The target, an acetolactate synthase from Candidatus Cloacimonadota or possibly one domain of it, has the sequence: MVYKIVLVKIDQRSTEATKVQGILTKYGCNIRVRLGLHEVSNEFCANDGLLVLEVQGEQNILENMISELNALEYVQVRLIEM

The starting minibinder has the sequence: GEEEEEELAEKLFEFVLKAKKEMKELAKEEKKDKEENEKKVAVVAEKLKKRLAKIFGGKEYSLYMELAGDDWKYVFVFKFPLR

The predicted pose of the binder on its target:
């Protein structure tokens, strides 16, 4: 079985978190696993974060989701198949 | 760097595969009432939390985790390190 894992690195959560959440909601039916974490290490919450998503669905739909996420200025996206 | 993030993601994904199997089995179990269900979920949540703590190695993280199958969904919010 091949798993499709999308890594979403958010370099500026304070501006990007709502935008990312909106995209994830739009593609909610394509996301089986959503794991989000951020480091809590400074006097403030770390402004970067990492999402690990297990995704499913038609390739063109998944490509659209990845494209929308990648269009965000402070967001980096990678697809890993395992 | 990217190598460290990829390595962490691989460890988390291996964890997720095992967690999904466990949550699927929990979802199949018949429960007498809401209280029994909550107790069983809590037992599994503690097990998952301890396993995740080993992956994080004492580093401070706030973690949101949503696991879903065809007819079940579980949501966890954990903070690390464990107390």
């Amino acid at each position: 079985m091949v798993y499709k894992i999308v890594l979403v690195k958010i370099d500026q959560r304070s501006t990007e978190a709502t935008k990312v959440q909106g995209i994830l909601t739009k593609y909610g039916c394509n996301i089986r696993v959503r794991l989000g974490l951020h480091e809590v290490s400074n006097e403030f919450c770390a402004n970067d974060g990492l999402l690990v998503l297990e995704v499913q669905g038609e390739q063109n739909i998944l490509e659209n989701m990845i494209s929308e996420l990648n269009a965000l200025e402070y967001v980096q996206v990678r697809l890993i198949e395992m | 760097g990217e190598e460290e993030e990829e390595e962490l993601a691989e460890k988390l994904f291996e964890f997720v595969l095992k967690a999904k199997k466990e949550m699927k089995e929990l979802a199949k179990e018949e429960k007498k009432d809401k209280e029994e269900n909550e107790k069983k979920v809590a037992v599994v949540a503690e097990k998952l939390k301890k396993r995740l703590a080993k992956i994080f190695g004492g580093k401070e993280y706030s973690l949101y985790m949503e696991l879903a199958g065809d007819d079940w969904k579980y949501v966890f919010v954990f903070k690390f390190p464990l107390r």

The site is mostly β-strand. The binder's first strand pairs with the target's Arg32 to His38 stretch, while its first helix lies across a sheet face bearing target Ile5, Leu7, Val33 and Leu35. All structures here are computed, and every effect on binding is inferred from them rather than measured.

The first variant carries the binder mutations Glu60Met and Ala68Gly. Glu60 only brushes the target's His38 to Ser41, and Ala68 forms a backbone hydrogen bond with target Arg32. The pair is predicted to be about neutral for affinity and is not retained. Met60 gains a backbone bond to target Val40 and rests against Val40 and Ser41, but Gly68 loses the Arg32 bond, so the effects may cancel.

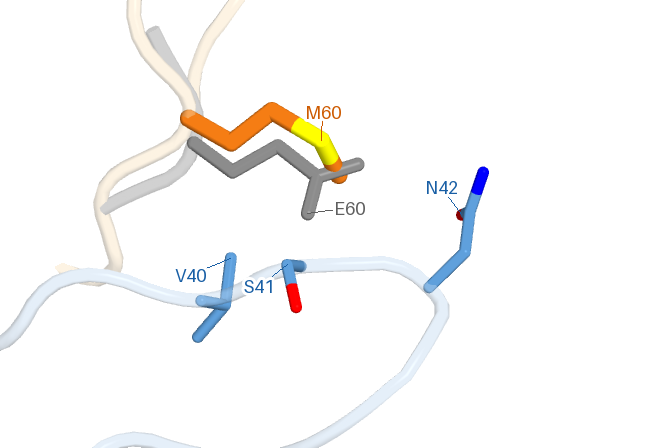
Glu60Met beside target Val40, Ser41 and Asn42, with the old side chain gray, the new one orange and target residues blue. Only one of the repeated predictions is pictured each time, with dashes for its possible hydrogen bonds; some don't hold up in repeat predictions, and the text doesn't count them.

The next variant combines Glu6Gln, Val16Phe, Glu60Leu and Leu67Phe. Glu6 forms a salt bridge with target Arg78, Val16 and Leu67 both touch target Val33, and Glu60 is only loosely engaged. Binding is expected to increase, and this becomes the working design. Phe16 spreads across target Val33, Leu35, Val52 and Glu54, Leu60 meets Leu37, and Phe67 stays on Val33. Gln6 gives up the Arg78 bridge, which binder Glu5 takes over. Fuller coverage of the hydrophobic face is a plausible cause, though no mutation can be credited individually.

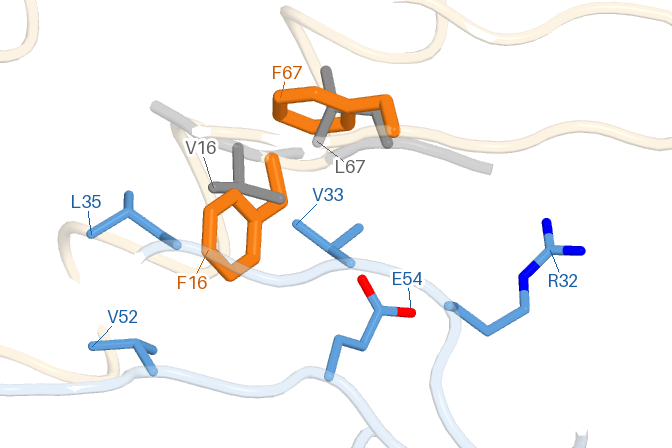
Val16Phe and Leu67Phe with target Arg32, Val33, Leu35, Val52 and Glu54.

Ala9Leu enlarges a helix residue that sits against target Ile80. Modelled affinity is lower than that of the working design, and the mutation is dropped. The complex can no longer be placed reliably, perhaps because the helix lies too close to the sheet to admit a larger side chain.

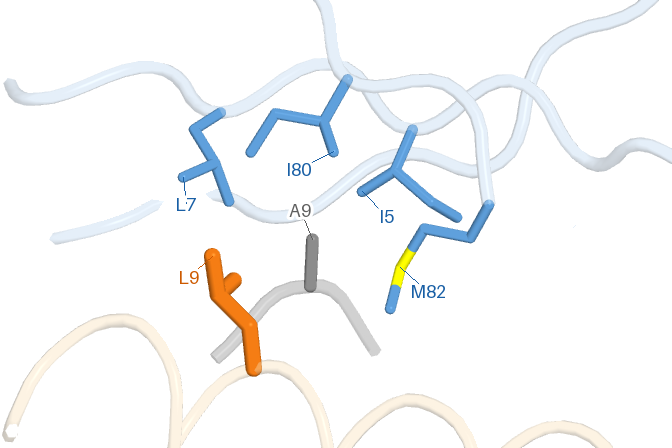
Ala9Leu among target Ile5, Leu7, Ile80 and Met82.

Glu66Thr and Ala68Lys both alter the binder's strand, where Glu66 bonds to the backbone of target Arg34 and Ala68 now only grazes target Arg32. The computed verdict is greatly reduced binding, with no dependable binding mode. Removing an acid and adding a base beside these arginines may create electrostatic repulsion.

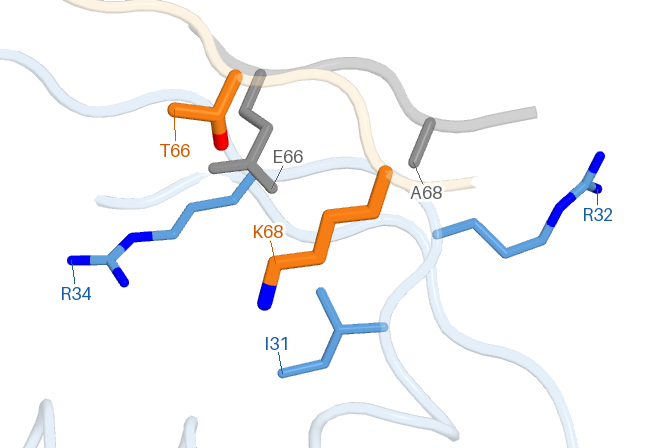
Glu66Thr and Ala68Lys opposite target Ile31, Arg32 and Arg34.

Phe16Gly and Ser62Arg replace the ring covering target Val33, Leu35, Val52 and Glu54 and a serine backbone-bonded to target His38. Together they are predicted to reduce affinity sharply, and the binder's position becomes uncertain. Glycine would leave the hydrophobic patch bare and weaken the helix, although the bulky arginine may also contribute.

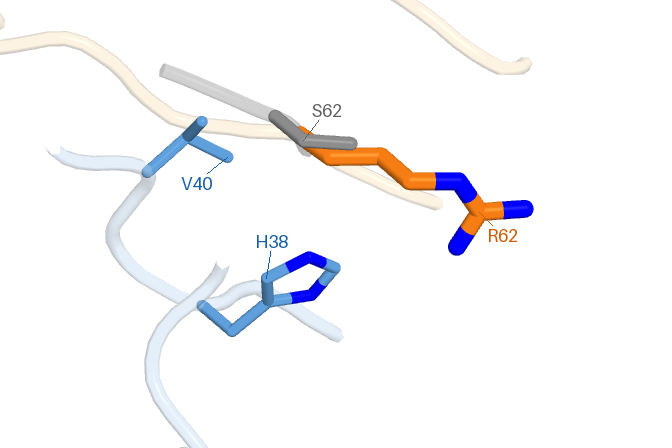
Ser62Arg near target His38 and Val40.

Ala9Leu is then paired with Ser62Thr, changing the residues that meet target Ile80 and His38, respectively. Binding is expected to fall far below that of the working design. No convincing arrangement emerges. Leu9 is already unfavorable alone, and threonine evidently fails to rescue it and may add a cost.

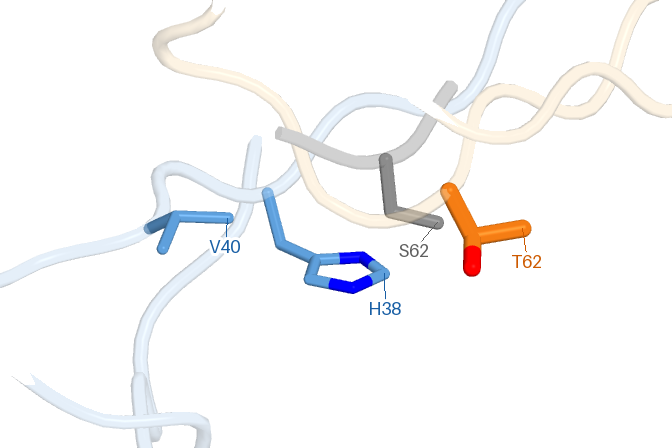
Ser62Thr near target His38 and Val40.

Ala9Glu and Trp72Glu change the alanine against target Ile80 and a loop tryptophan with no persistent target contact. This variant's predicted affinity is much lower, and its docking is unresolved. Glu9 would force a larger, charged group into nonpolar surroundings, while losing Trp72 could disturb the binder's own fold.

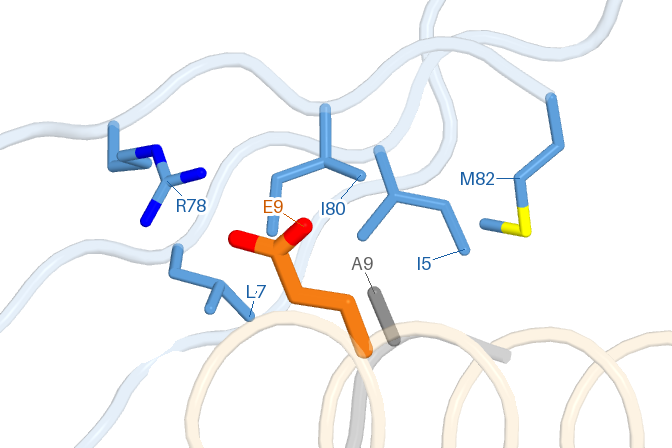
Ala9Glu, laid onto the earlier design's pose, with target Ile5, Leu7, Arg78, Ile80 and Met82.

Leu12Glu, Phe16Tyr, Lys20Arg and Tyr61Glu are introduced together. On the target, Leu12 touches Val52, Phe16 covers the patch around Val33, Lys20 pairs with Glu54 close to Arg32, and Tyr61 lies on Glu39 and Val40. The predicted verdict is severely reduced binding. Without a trustworthy structure the cause is uncertain, but Glu12 would bury a charge and Glu61 would face another acid.

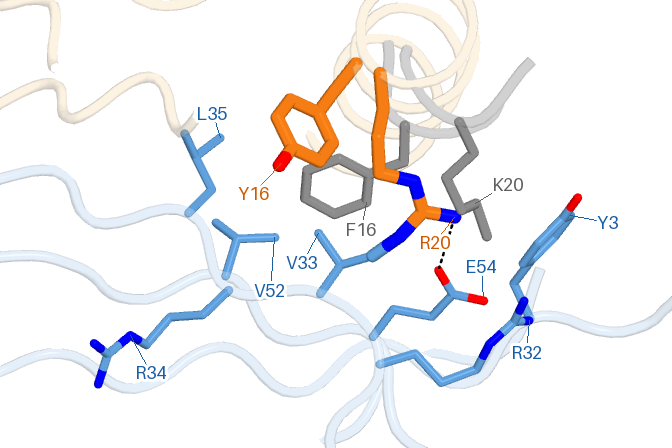
Lys20Arg and Phe16Tyr with target Arg32, Val33, Leu35, Val52 and Glu54.

Gln6Lys and Glu66Gln affect a glutamine in glancing contact with target Arg78, Ile80 and Met82, and the glutamate paired with target Arg34. The substitutions are predicted to weaken affinity greatly, leaving no well-defined complex. Each makes the binder more positive beside a target arginine, again suggesting a charge mismatch.

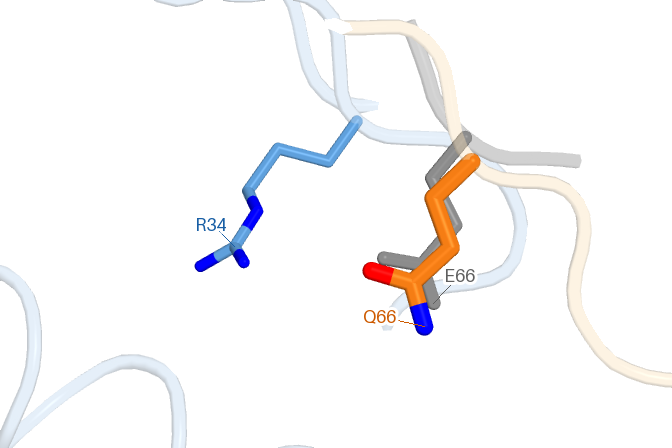
Glu66Gln opposite target Arg34.

Tyr64Ser removes a ring that leans on target Arg34, at a position backbone-bonded to target Gly36. Binding is expected to decrease, and the binder's placement becomes doubtful. Serine offers little packing and favors β-structure less than tyrosine does, so the paired strand may loosen.

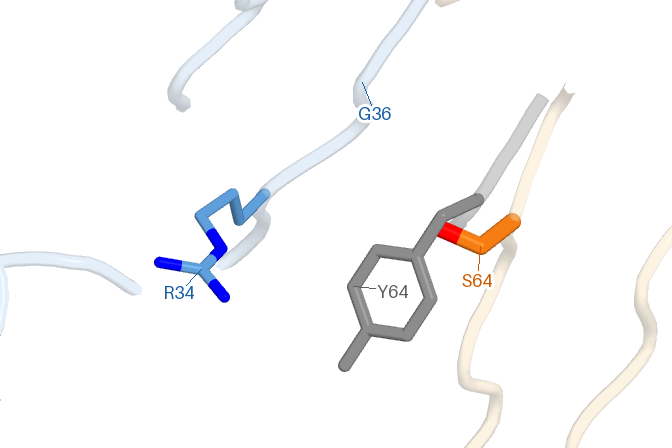
Tyr64Ser beside target Arg34 and Gly36.

Leu63Ile changes the shape of a strand residue touching target Leu35 and Leu37. Modelled affinity is higher, and the variant becomes the working design. Ile63 keeps only the Leu37 contact, so the contacts do not explain the gain. The preference of β-branched side chains for strands may be responsible.

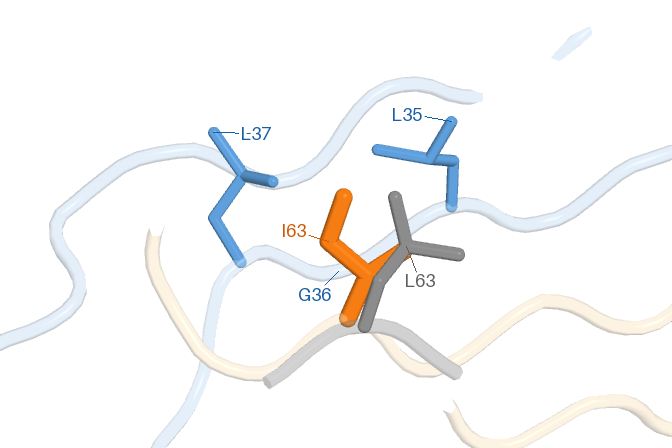
Leu63Ile with target Leu35, Gly36 and Leu37.

Glu5Leu replaces a glutamate that lies against target Leu7 and Arg78 and forms salt bridges with target Lys9 and Arg78. The computed verdict is much weaker binding. Leu5 scarcely reaches Leu7, Arg78 or Ile80, and binder Glu2 and Leu17 lose their hold on target Arg78 and Tyr3, despite new contacts elsewhere. The acid appears to anchor this end of the helix to a basic patch.

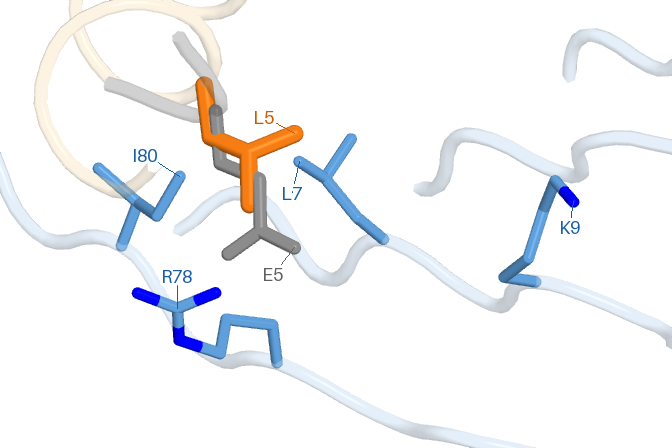
Glu5Leu with target Leu7, Lys9, Arg78 and Ile80.

Phe67Gly and Leu82Asn remove a ring resting on target Val33 and a loop leucine without steady target contact. The pair is predicted to reduce affinity markedly, and no credible complex forms in the model. Glycine probably both uncovers Val33 and makes the strand too flexible, though Asn82 is not tested separately.

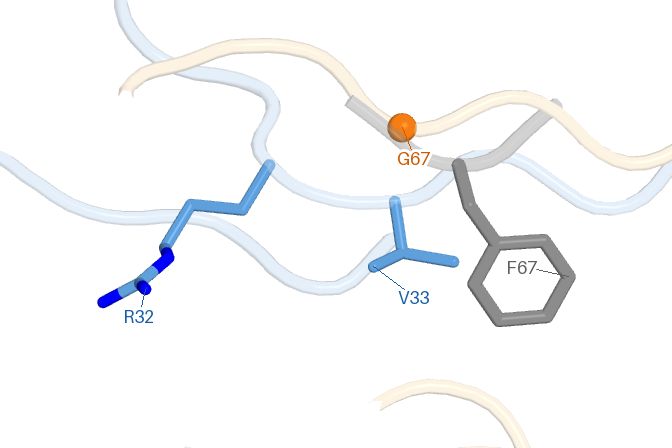
Phe67Gly beside target Arg32 and Val33.

Lys20Asp and Tyr61Asp replace a lysine that touches target Val33 and pairs with Glu54, and a tyrosine now lying on target Leu37. Binding is expected to decrease, so neither is kept. Asp20 bridges to target Arg32 instead, and Asp61 bonds to the backbone of target His38 and touches His38 and Val40, while binder Tyr64 leaves Arg34. The new polar contacts apparently do not repay the lost packing and Glu54 bridge.

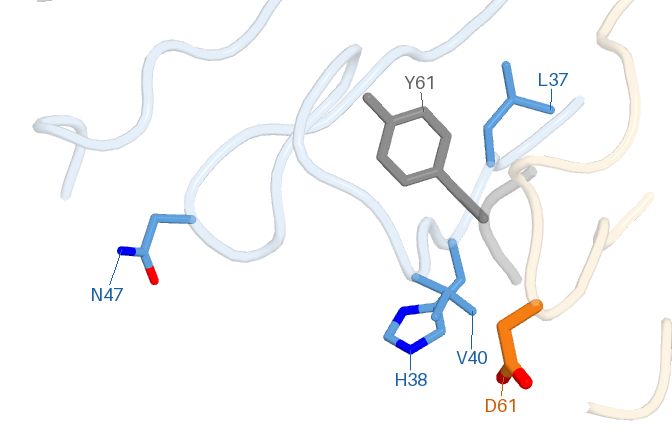
Tyr61Asp with target Leu37, His38, Val40 and Asn47.

Ser62Asn and Tyr64Thr alter the residues backbone-bonded to target His38 and Gly36, with Tyr64 also leaning on target Arg34. Predicted affinity is higher, and both mutations enter the working design. The backbone bonds persist, Asn62 adds a hydrogen bond to His38 and lies against His38 and Val40, and binder Lys59 gains a salt bridge with target Glu39. Thr64 gives up the Arg34 contact but, being β-branched, may support the strand where serine does not. Their separate contributions are unknown.

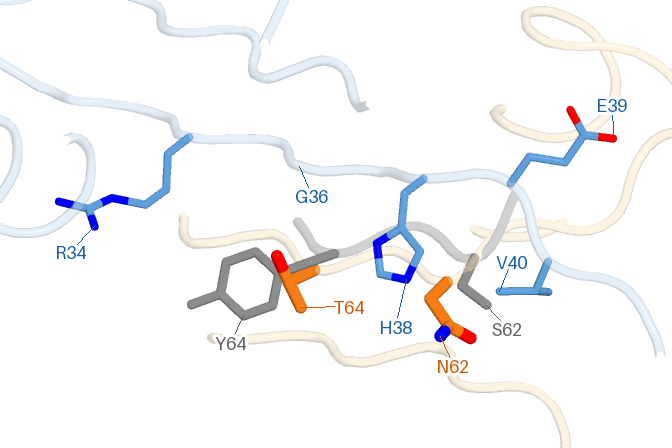
Ser62Asn and Tyr64Thr along target Arg34, Gly36, His38, Glu39 and Val40.

Ala9Glu is combined with Leu60Val. Ala9 now nestles against target Ile5 and Ile80, and Leu60 touches target Val40 and bonds to its backbone. The modelled verdict is greatly reduced binding, without a reliable structure. Crowding at position 9 would fit every replacement tried there, although Val60 may share the responsibility.

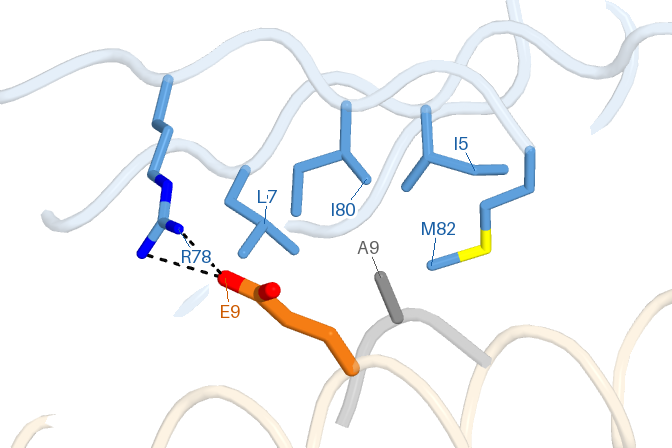
Ala9Glu among target Ile5, Leu7, Arg78, Ile80 and Met82.

The best design overall therefore carries Glu6Gln, Val16Phe, Glu60Leu, Ser62Asn, Leu63Ile, Tyr64Thr and Leu67Phe. It is predicted to bind far better than the starting design, through a confidently modelled interface, and its sequence is: GEEEEQELAEKLFEFFLKAKKEMKELAKEEKKDKEENEKKVAVVAEKLKKRLAKIFGGKLYNITMEFAGDDWKYVFVFKFPLR

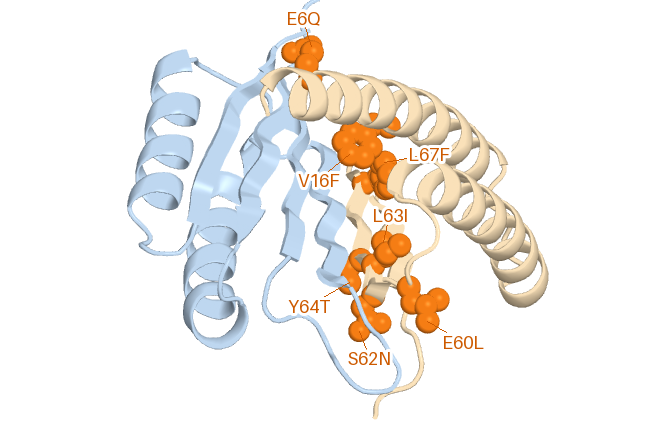
The whole final complex, with the target pale blue, the binder pale orange and side chains that differ from the start as orange spheres.

The predictions favor a binder that extends the target's sheet, with backbone bonds from binder positions 60, 62, 64, 66 and 68 to target Val40, His38, Gly36, Arg34 and Arg32. Along this strand they favor isoleucine at 63 and the combination of Asn62 and Thr64. Over the hydrophobic face they favor a small alanine at 9 against target Ile5 and Ile80, with larger nonpolar residues at 12, 13, 16 and 67, including a Phe16 that reaches target Val33, Leu35 and Val52.

Around the rim, the favored charges complement the target's: binder Glu5 for target Lys9 and Arg78, Glu66 for Arg34, Lys20 for Glu54 and Lys59 for Glu39. Single mutations argue against leucine at 5 or 9 and serine at 64. Combined mutations argue, less certainly, against glycine at 16 or 67, acids at 9, 12, 20 or 61, and added positive charge beside the target's arginines.